# Nanobody variants against a DUF3297 family protein

The target is a DUF3297 family protein from Erythrobacter sp., and the sequence shown may be one domain of it. The site combines a hydrophobic patch, formed largely by strands, with polar loops and a helical edge. All structures and binding outcomes here are computed, and none is measured.

Target: MSEETNPATNSGDVPPDHLSVNPRNSAFDAEVLGRGVGIKFKGRVRTDIEEYSISEGWVRVQAGKTTDRKGQPLTIKLNGPVEAWFEDLGENPPVAKKS

Starting nanobody: QVQLQESGGGLVQPGGSLTLSCAASGYTYRINAMGWFRQAPGKENEGVAAIIIFSGITTYADSVKGRFTISRDNAKDTVYLRMNSLKPEDTAIYYCASSSSLSRGWPGYNYWGQGTQVTVSS

The predicted pose of the binder on its target:
């Protein structure tokens, strides 16, 4: 094996630092969403994440069926370590995480 | 918030065709994917076909590849499942579902319709 495998050098094939499913959010990216993004939050793989920030260490999930005044589903922010990878890369994809 | 209404189910003979429709309403701009699931009596719910809304990328269960086609009307929040070469094994309640998840997998589907019965019998 070479002397190191460096996740920080996984040259453009990791998901972005911030991503949202909401097209009205500045972190929306249709090409990224089309590849699918796997997410581990606080050590557990999650399938209910609608937005994340790796550098800030949070995810957003729906707060049940609760809505705001405009009838939009409420989301809650959960703080913790976030790791993300593209789902179209097969086994052992490069993982984006806070070092 | 998101509401899904299926239509188009019914009784059809083996080898026949049906097209199912699913209209989404409410907070549809947060939908990342829509898809179809089915559950036959005594069997587990299974994913059948899905489409990623913004890319158009589709996924199919192996059991329906080449026979079923999922498509979307870009001007409407509606997806279709065209089912050809139907077999008795396709008999099930078909559910439309949508996902607001960043992941593409079947577990991420969190909004569900009421279901429409498809029966394939001679």
């Amino acid at each position: 094996m070479s002397e190191e495998t460096n996740p920080a050098t996984n040259s453009g094939d990791v998901p972005p630092d911030h991503l949202s499913v909401n097209p009205r959010n500045s972190a929306f990216d249709a090409e990224v969403l089309g590849r699918g993004v796997g997410i581990k939050f606080k050590g557990r793989v999650r399938t209910d994440i609608e937005e994340y920030s790796i550098s800030e260490g949070w995810v957003r999930v729906q707060a049940g069926k609760t809505t705001d005044r405009k009838g939009q589903p409420l989301t809650i922010k959960l703080n913790g370590p976030v790791e993300a990878w593209f789902e179209d890369l097969g086994e052992n994809p490069p993982v984006a995480k806070k070092s | 918030q998101v509401q899904l209404q299926e239509s188009g189910g019914g009784l059809v003979q083996p080898g026949g065709s049906l097209t199912l429709s699913c209209a989404a309403s409410g907070y549809t701009y947060r939908i990342n994917a829509m898809g179809w699931f089915r559950q036959a009596p005594g069997k587990e719910n299974e994913g059948v076909a899905a489409i990623i809304i913004f890319s158009g990328i589709t996924t199919y269960a192996d059991s329906v590849k080449g026979r079923f086609t999922i498509s979307r009307d870009n001007a409407k929040d509606t997806v279709y499942l065209r089912m050809n070469s139907l077999k008795p094994e396709d008999t099930a309640i078909y559910y439309c579902a949508s996902s607001s998840s960043l992941s593409r997998g079947w577990p991420g589907y969190n909004y569900w319709g009421q279901g429409t019965q498809v029966t394939v019998s001679s």

Numbering is sequential along each chain and follows no antibody scheme. The binder's CDR3 reaches the patch around target L19, V21, I39 and Y52, while binder R30 forms a salt bridge with target E50. Every mutation is in the binder. Each variant is built on and compared with the template, the best design so far, beginning with the starting nanobody.

## 1. N32V

Binder N32, in CDR1, rests against target V21. With N32V, predicted binding is much weaker. Valine still meets V21, but binder Y27 and R30 lose hydrogen bonds to the target backbone, suggesting that CDR1 shifts in this template.

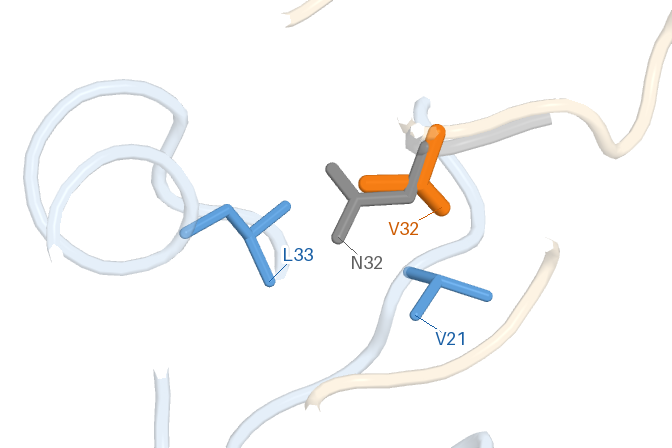
N32V beside target V21 and L33, with the old side chain gray, the new one orange and target residues blue. Each close-up shows one of several predicted models, with close polar atoms joined by dashes; only those that persist from model to model count as bonds in the text.

## 2. Y27E

Y27E replaces a CDR1 tyrosine that lies along target G71, Q72 and P73 and hydrogen-bonds to the backbone of K70 and Q72. The variant is a far poorer predicted binder. Glutamate keeps only the P73 contact, and its charge may be unwelcome near target D68.

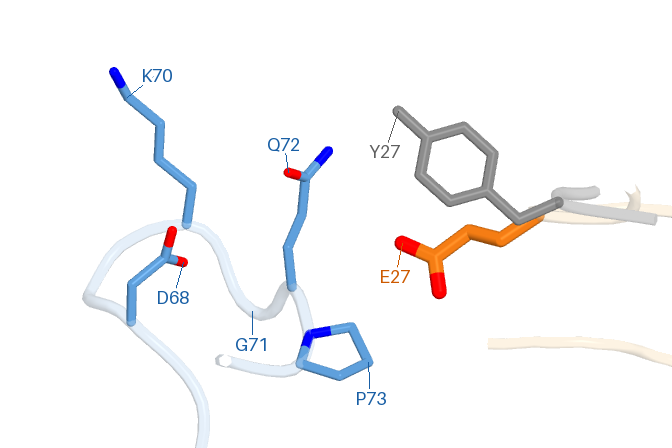
Y27E with target D68 and K70 to P73.

## 3. S100R, R104N, P107Y

In CDR3, S100 hydrogen-bonds to target E50 and P107 touches T47. Binder R104 lies over target R35 and G36, bonding to G34 and E87. The variant is expected to be a weaker binder. R100 gains a salt bridge to E50, but N104 leaves R35 and binder R30 loses its bond to P73. A new charge pair evidently need not improve the whole interface.

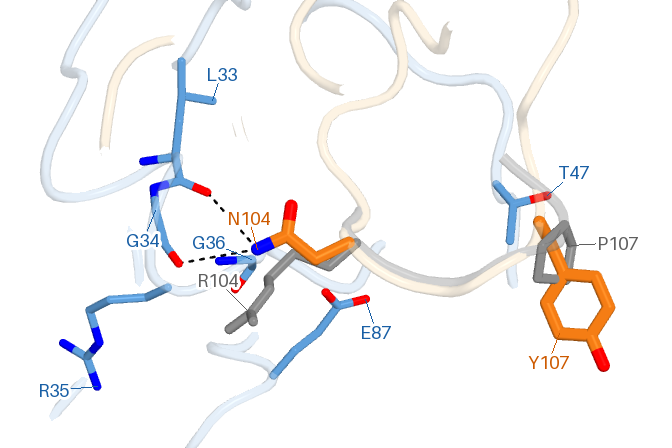
R104N and P107Y with target L33 to G36, T47 and E87.

## 4. Y27K, F54T, L102S

Binder Y27 follows the target's Q72 loop, F54 in CDR2 covers P23 and F28, and L102 fills the hydrophobic patch. Predicted binding is far weaker, and no reliable pose emerges. Stripping nonpolar surface from these separate sites is a plausible cause, though no single mutation can be blamed.

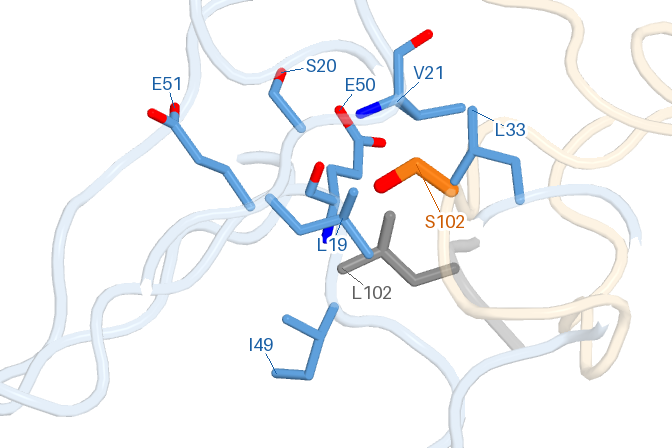
L102S, laid onto the template's pose, with target L19 to V21, L33 and I49 to E51.

## 5. Y29I, N32S, G108K

Binder Y29 contacts target N22, R24 and Q72, N32 meets V21, and G108 grazes T47. The result is a much poorer predicted binder. K108 forms a backbone hydrogen bond with T47, but I29 loses Q72 and S32 nearly leaves V21. CDR2 contacts also change, hinting at a broader shift in pose.

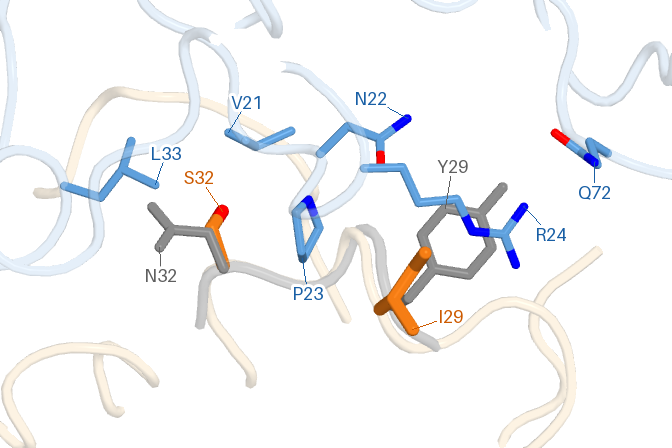
Y29I and N32S with target V21 to R24, L33 and Q72.

## 6. S100N

Binder S100 sits against target E50 and hydrogen-bonds to it. With S100N, predicted binding is stronger, and this variant becomes the template. Asparagine makes the same contacts, so they do not explain the gain, although its longer amide may reach the carboxylate more comfortably.

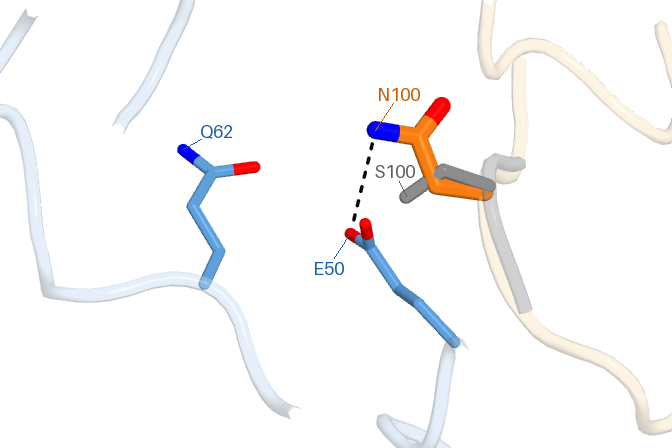
S100N with target E50 and Q62.

## 7. N100V, S103N, R104S

These CDR3 residues all make hydrogen bonds: N100 to target E50, S103 to E87, and R104 to G34 and E87. The variant is expected to be a much weaker binder and cannot be placed with confidence. Valine has no side-chain donor for E50 and serine lacks arginine's reach, so several supports may fail together.

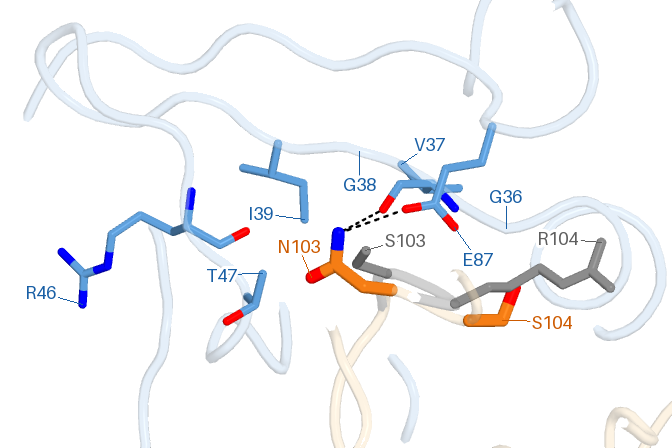
S103N and R104S with target G36 to I39, R46, T47 and E87.

## 8. S101I

Binder S101 hydrogen-bonds to the backbone of target T47. S101I makes predicted binding far weaker, leaving no dependable pose. Isoleucine has no hydroxyl and is probably too bulky where CDR3 runs close to the target backbone.

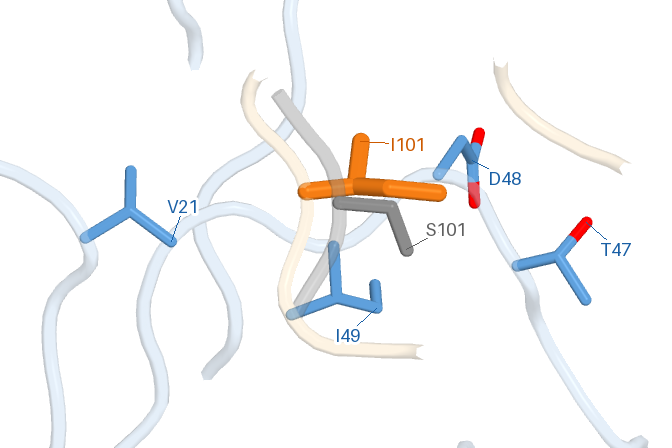
S101I with target V21 and T47 to I49.

## 9. I57T, S101T, P107R

Binder I57, in CDR2, touches target G34, while S101 and P107 both meet T47. Predicted binding is about the same, so the template stays. T57 and R107 keep their partners, and T101 lies against T47 and D48 without the hydrogen bond. In this combination, position 101 seems to accept a small side chain even without that bond.

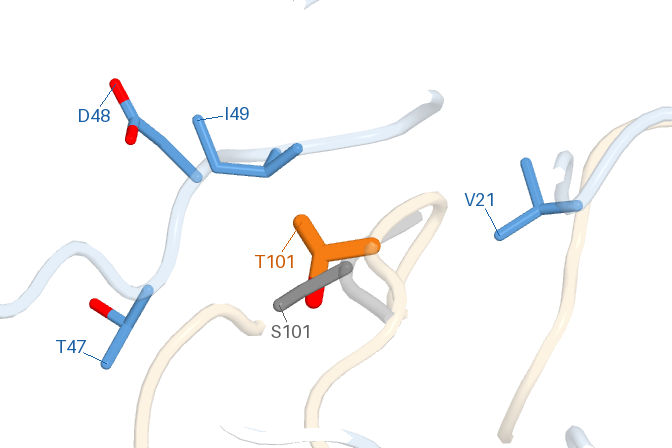
S101T with target V21 and T47 to I49.

## 10. I52W, L102M, S103D

Binder I52, in CDR2, rests on target G34, L102 occupies the patch, and S103 bonds to E87. This variant is a far poorer predicted binder. M102 stays in the patch, but W52 only brushes L33 and D103 brings a negative charge close to E87. Repulsion and a poorly fitting ring may both contribute.

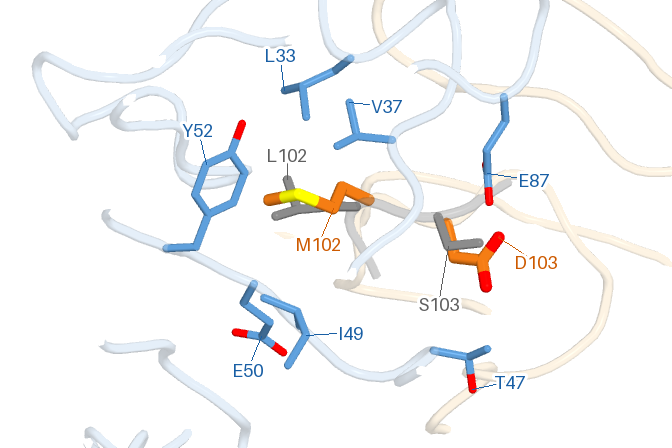
L102M and S103D with target L33, V37, T47, I49, E50, Y52 and E87.

## 11. N32M, I52Y, R104S

Binder N32 touches target V21, I52 touches G34, and R104 spans G34 to G36. Predicted binding is much weaker, with no trustworthy pose. Added bulk at 32 and 52, the shorter side chain at 104, or both could be responsible.

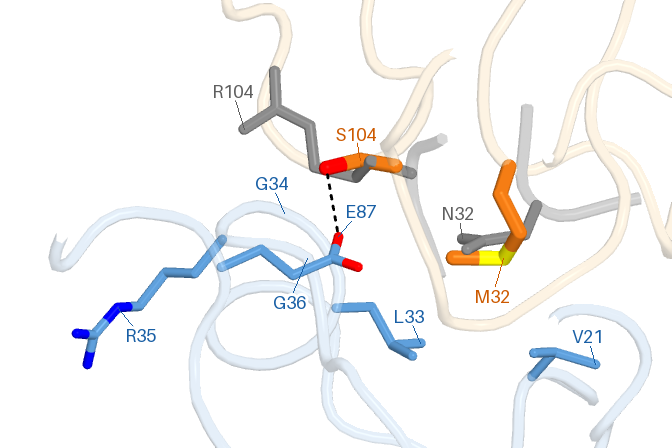
R104S and N32M with target V21, L33 to G36 and E87.

## 12. L102I, G105K, P107S

Binder L102 fills the patch and pairs its backbone with target V37 and I49. G105 hardly reaches E87, and P107 lies on T47. The variant is a better predicted binder and becomes the template. I102 keeps the backbone pairing and trades contact with S20 and E51 for the nonpolar L33 and V37. K105 lies against T47 and the acidic E87, and S107 hydrogen-bonds to T47. Any of these could help, apparently outweighing the lost bond from binder N100 to E50.

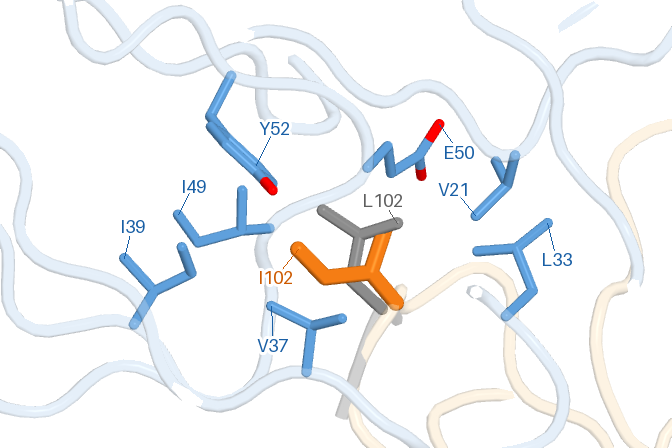
L102I with target V21, L33, V37, I39, I49, E50 and Y52.

## 13. N32V, F54H, I57T

Binder N32 meets target V21, F54 covers P23 and F28, and I57 touches G34. Predicted binding is essentially unchanged, and the template is kept. H54 retains only F28, and binder R30 loses its salt bridge. N32V was costly alone in variant 1, so its effect appears to depend on the surrounding sequence.

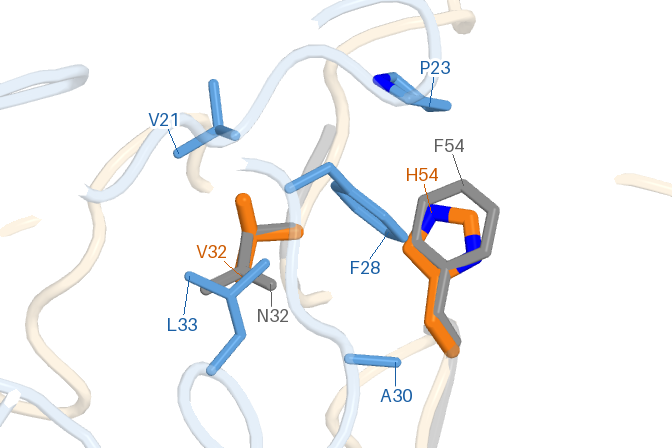
F54H and N32V with target V21, P23, F28, A30 and L33.

## 14. R104S

The side chain of binder R104 lies over target R35 and G36 and bonds to the G34 backbone, while its own backbone bonds to E87. With R104S, the nanobody is expected to be a much weaker binder. Only the backbone bond survives, and binder S103 and S107 also lose their hydrogen bonds. Arginine probably braces this part of CDR3, consistent with the setbacks in variants 3, 7 and 11.

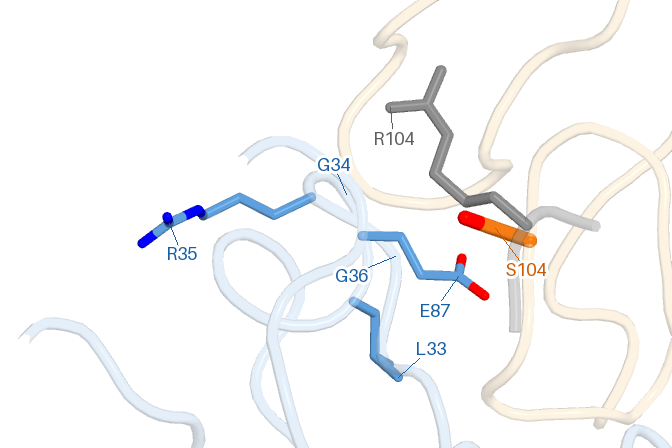
R104S with target L33 to G36 and E87.

## 15. Y29L, I52V, G108S

Binder Y29 now lies along target N22 to R24 and hydrogen-bonds to R24 and Q72. I52 rests on G34, and G108 skims T47. Predicted binding is stronger, making this the new template. L29 keeps P23 and R24 without the hydrogen bonds, V52 keeps G34, and S108 settles against T47. Binder N32 also reaches L33, and N100 regains its bond to E50. The smaller side chains at 29 and 52 may let the loops seat better, but no mutation is isolated.

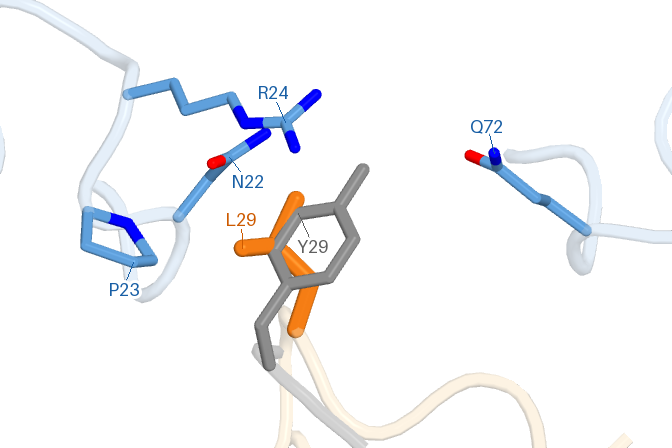
Y29L with target N22 to R24 and Q72.

## 16. Y27G, S55K, N110L

Binder Y27 contacts target Q72 and P73. S55 in CDR2 only grazes A30 and G34, as N110 in CDR3 does Q62. The variant is a comparable predicted binder and is not carried forward. G27 largely lets go of the loop, while K55 forms a salt bridge with E31, and these effects may cancel. The ring at 27 is thus dispensable here, so charge may have mattered in variant 2.

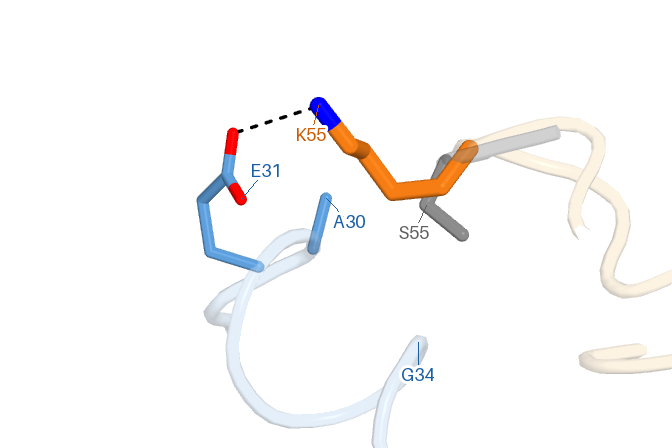
S55K with target A30, E31 and G34.

## 17. L29E, I57R, S108A

Binder L29 lies on target P23 and R24, I57 on G34, and S108 on T47. Predicted binding stays about level, and the template stands. Those contacts persist, and salt bridges form from E29 to R24 and from R57 to E31. At the rim of an interface, such pairs may barely repay the cost of shedding water.

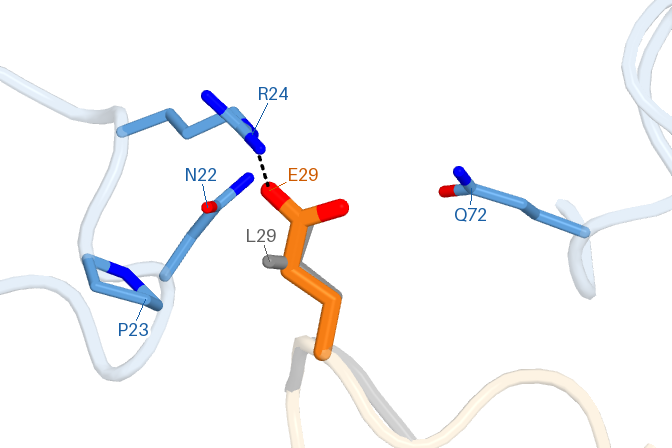
L29E with target N22 to R24 and Q72.

## Final design

Variant 15 is the best overall, carrying Y29L, I52V, S100N, L102I, G105K, P107S and G108S. It is a far better predicted binder than the starting nanobody, and its interface is modelled with confidence.

Final nanobody: QVQLQESGGGLVQPGGSLTLSCAASGYTLRINAMGWFRQAPGKENEGVAAIVIFSGITTYADSVKGRFTISRDNAKDTVYLRMNSLKPEDTAIYYCASSNSISRKWSSYNYWGQGTQVTVSS

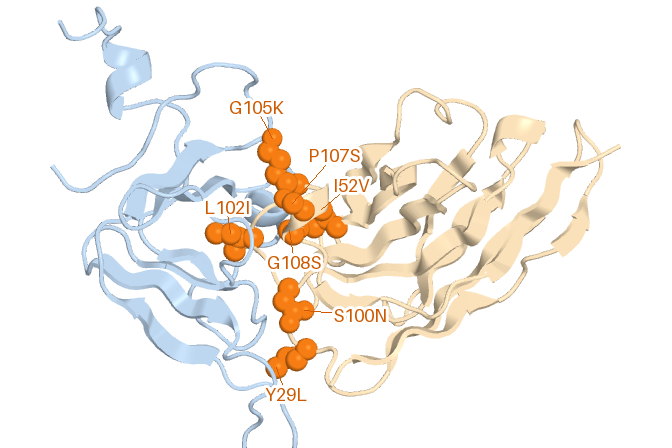
The final complex, with the target pale blue, the binder pale orange and side chains that differ from the start as orange spheres.

## What the target wants from a binder

The predictions favor an interface centered on CDR3. A branched aliphatic residue at binder 102 fills the patch of target L19, V21, L33, V37, I39 and Y52, pairing its backbone with V37 and I49. Around it, they favor asparagine at 100 facing E50, a small residue at 101, serine at 103 facing E87, and arginine at 104 across G34 to G36. Lysine at 105 and serines at 107 and 108 suit the T47 and E87 surface, though each was tested only in combination.

In CDR1 and CDR2, the favored design has R30 paired with target E50, leucine at 29, asparagine at 32, valine at 52 and a ring at 54 against F28. Binder positions 29 and 57 tolerate varied chemistry, but extra salt bridges at the rim bring no evident predicted gain.

The predictions argue most directly against glutamate at 27, isoleucine at 101 and serine at 104. With less certainty, they also disfavor a large aromatic at 52, serine at 102 and an acid at 103.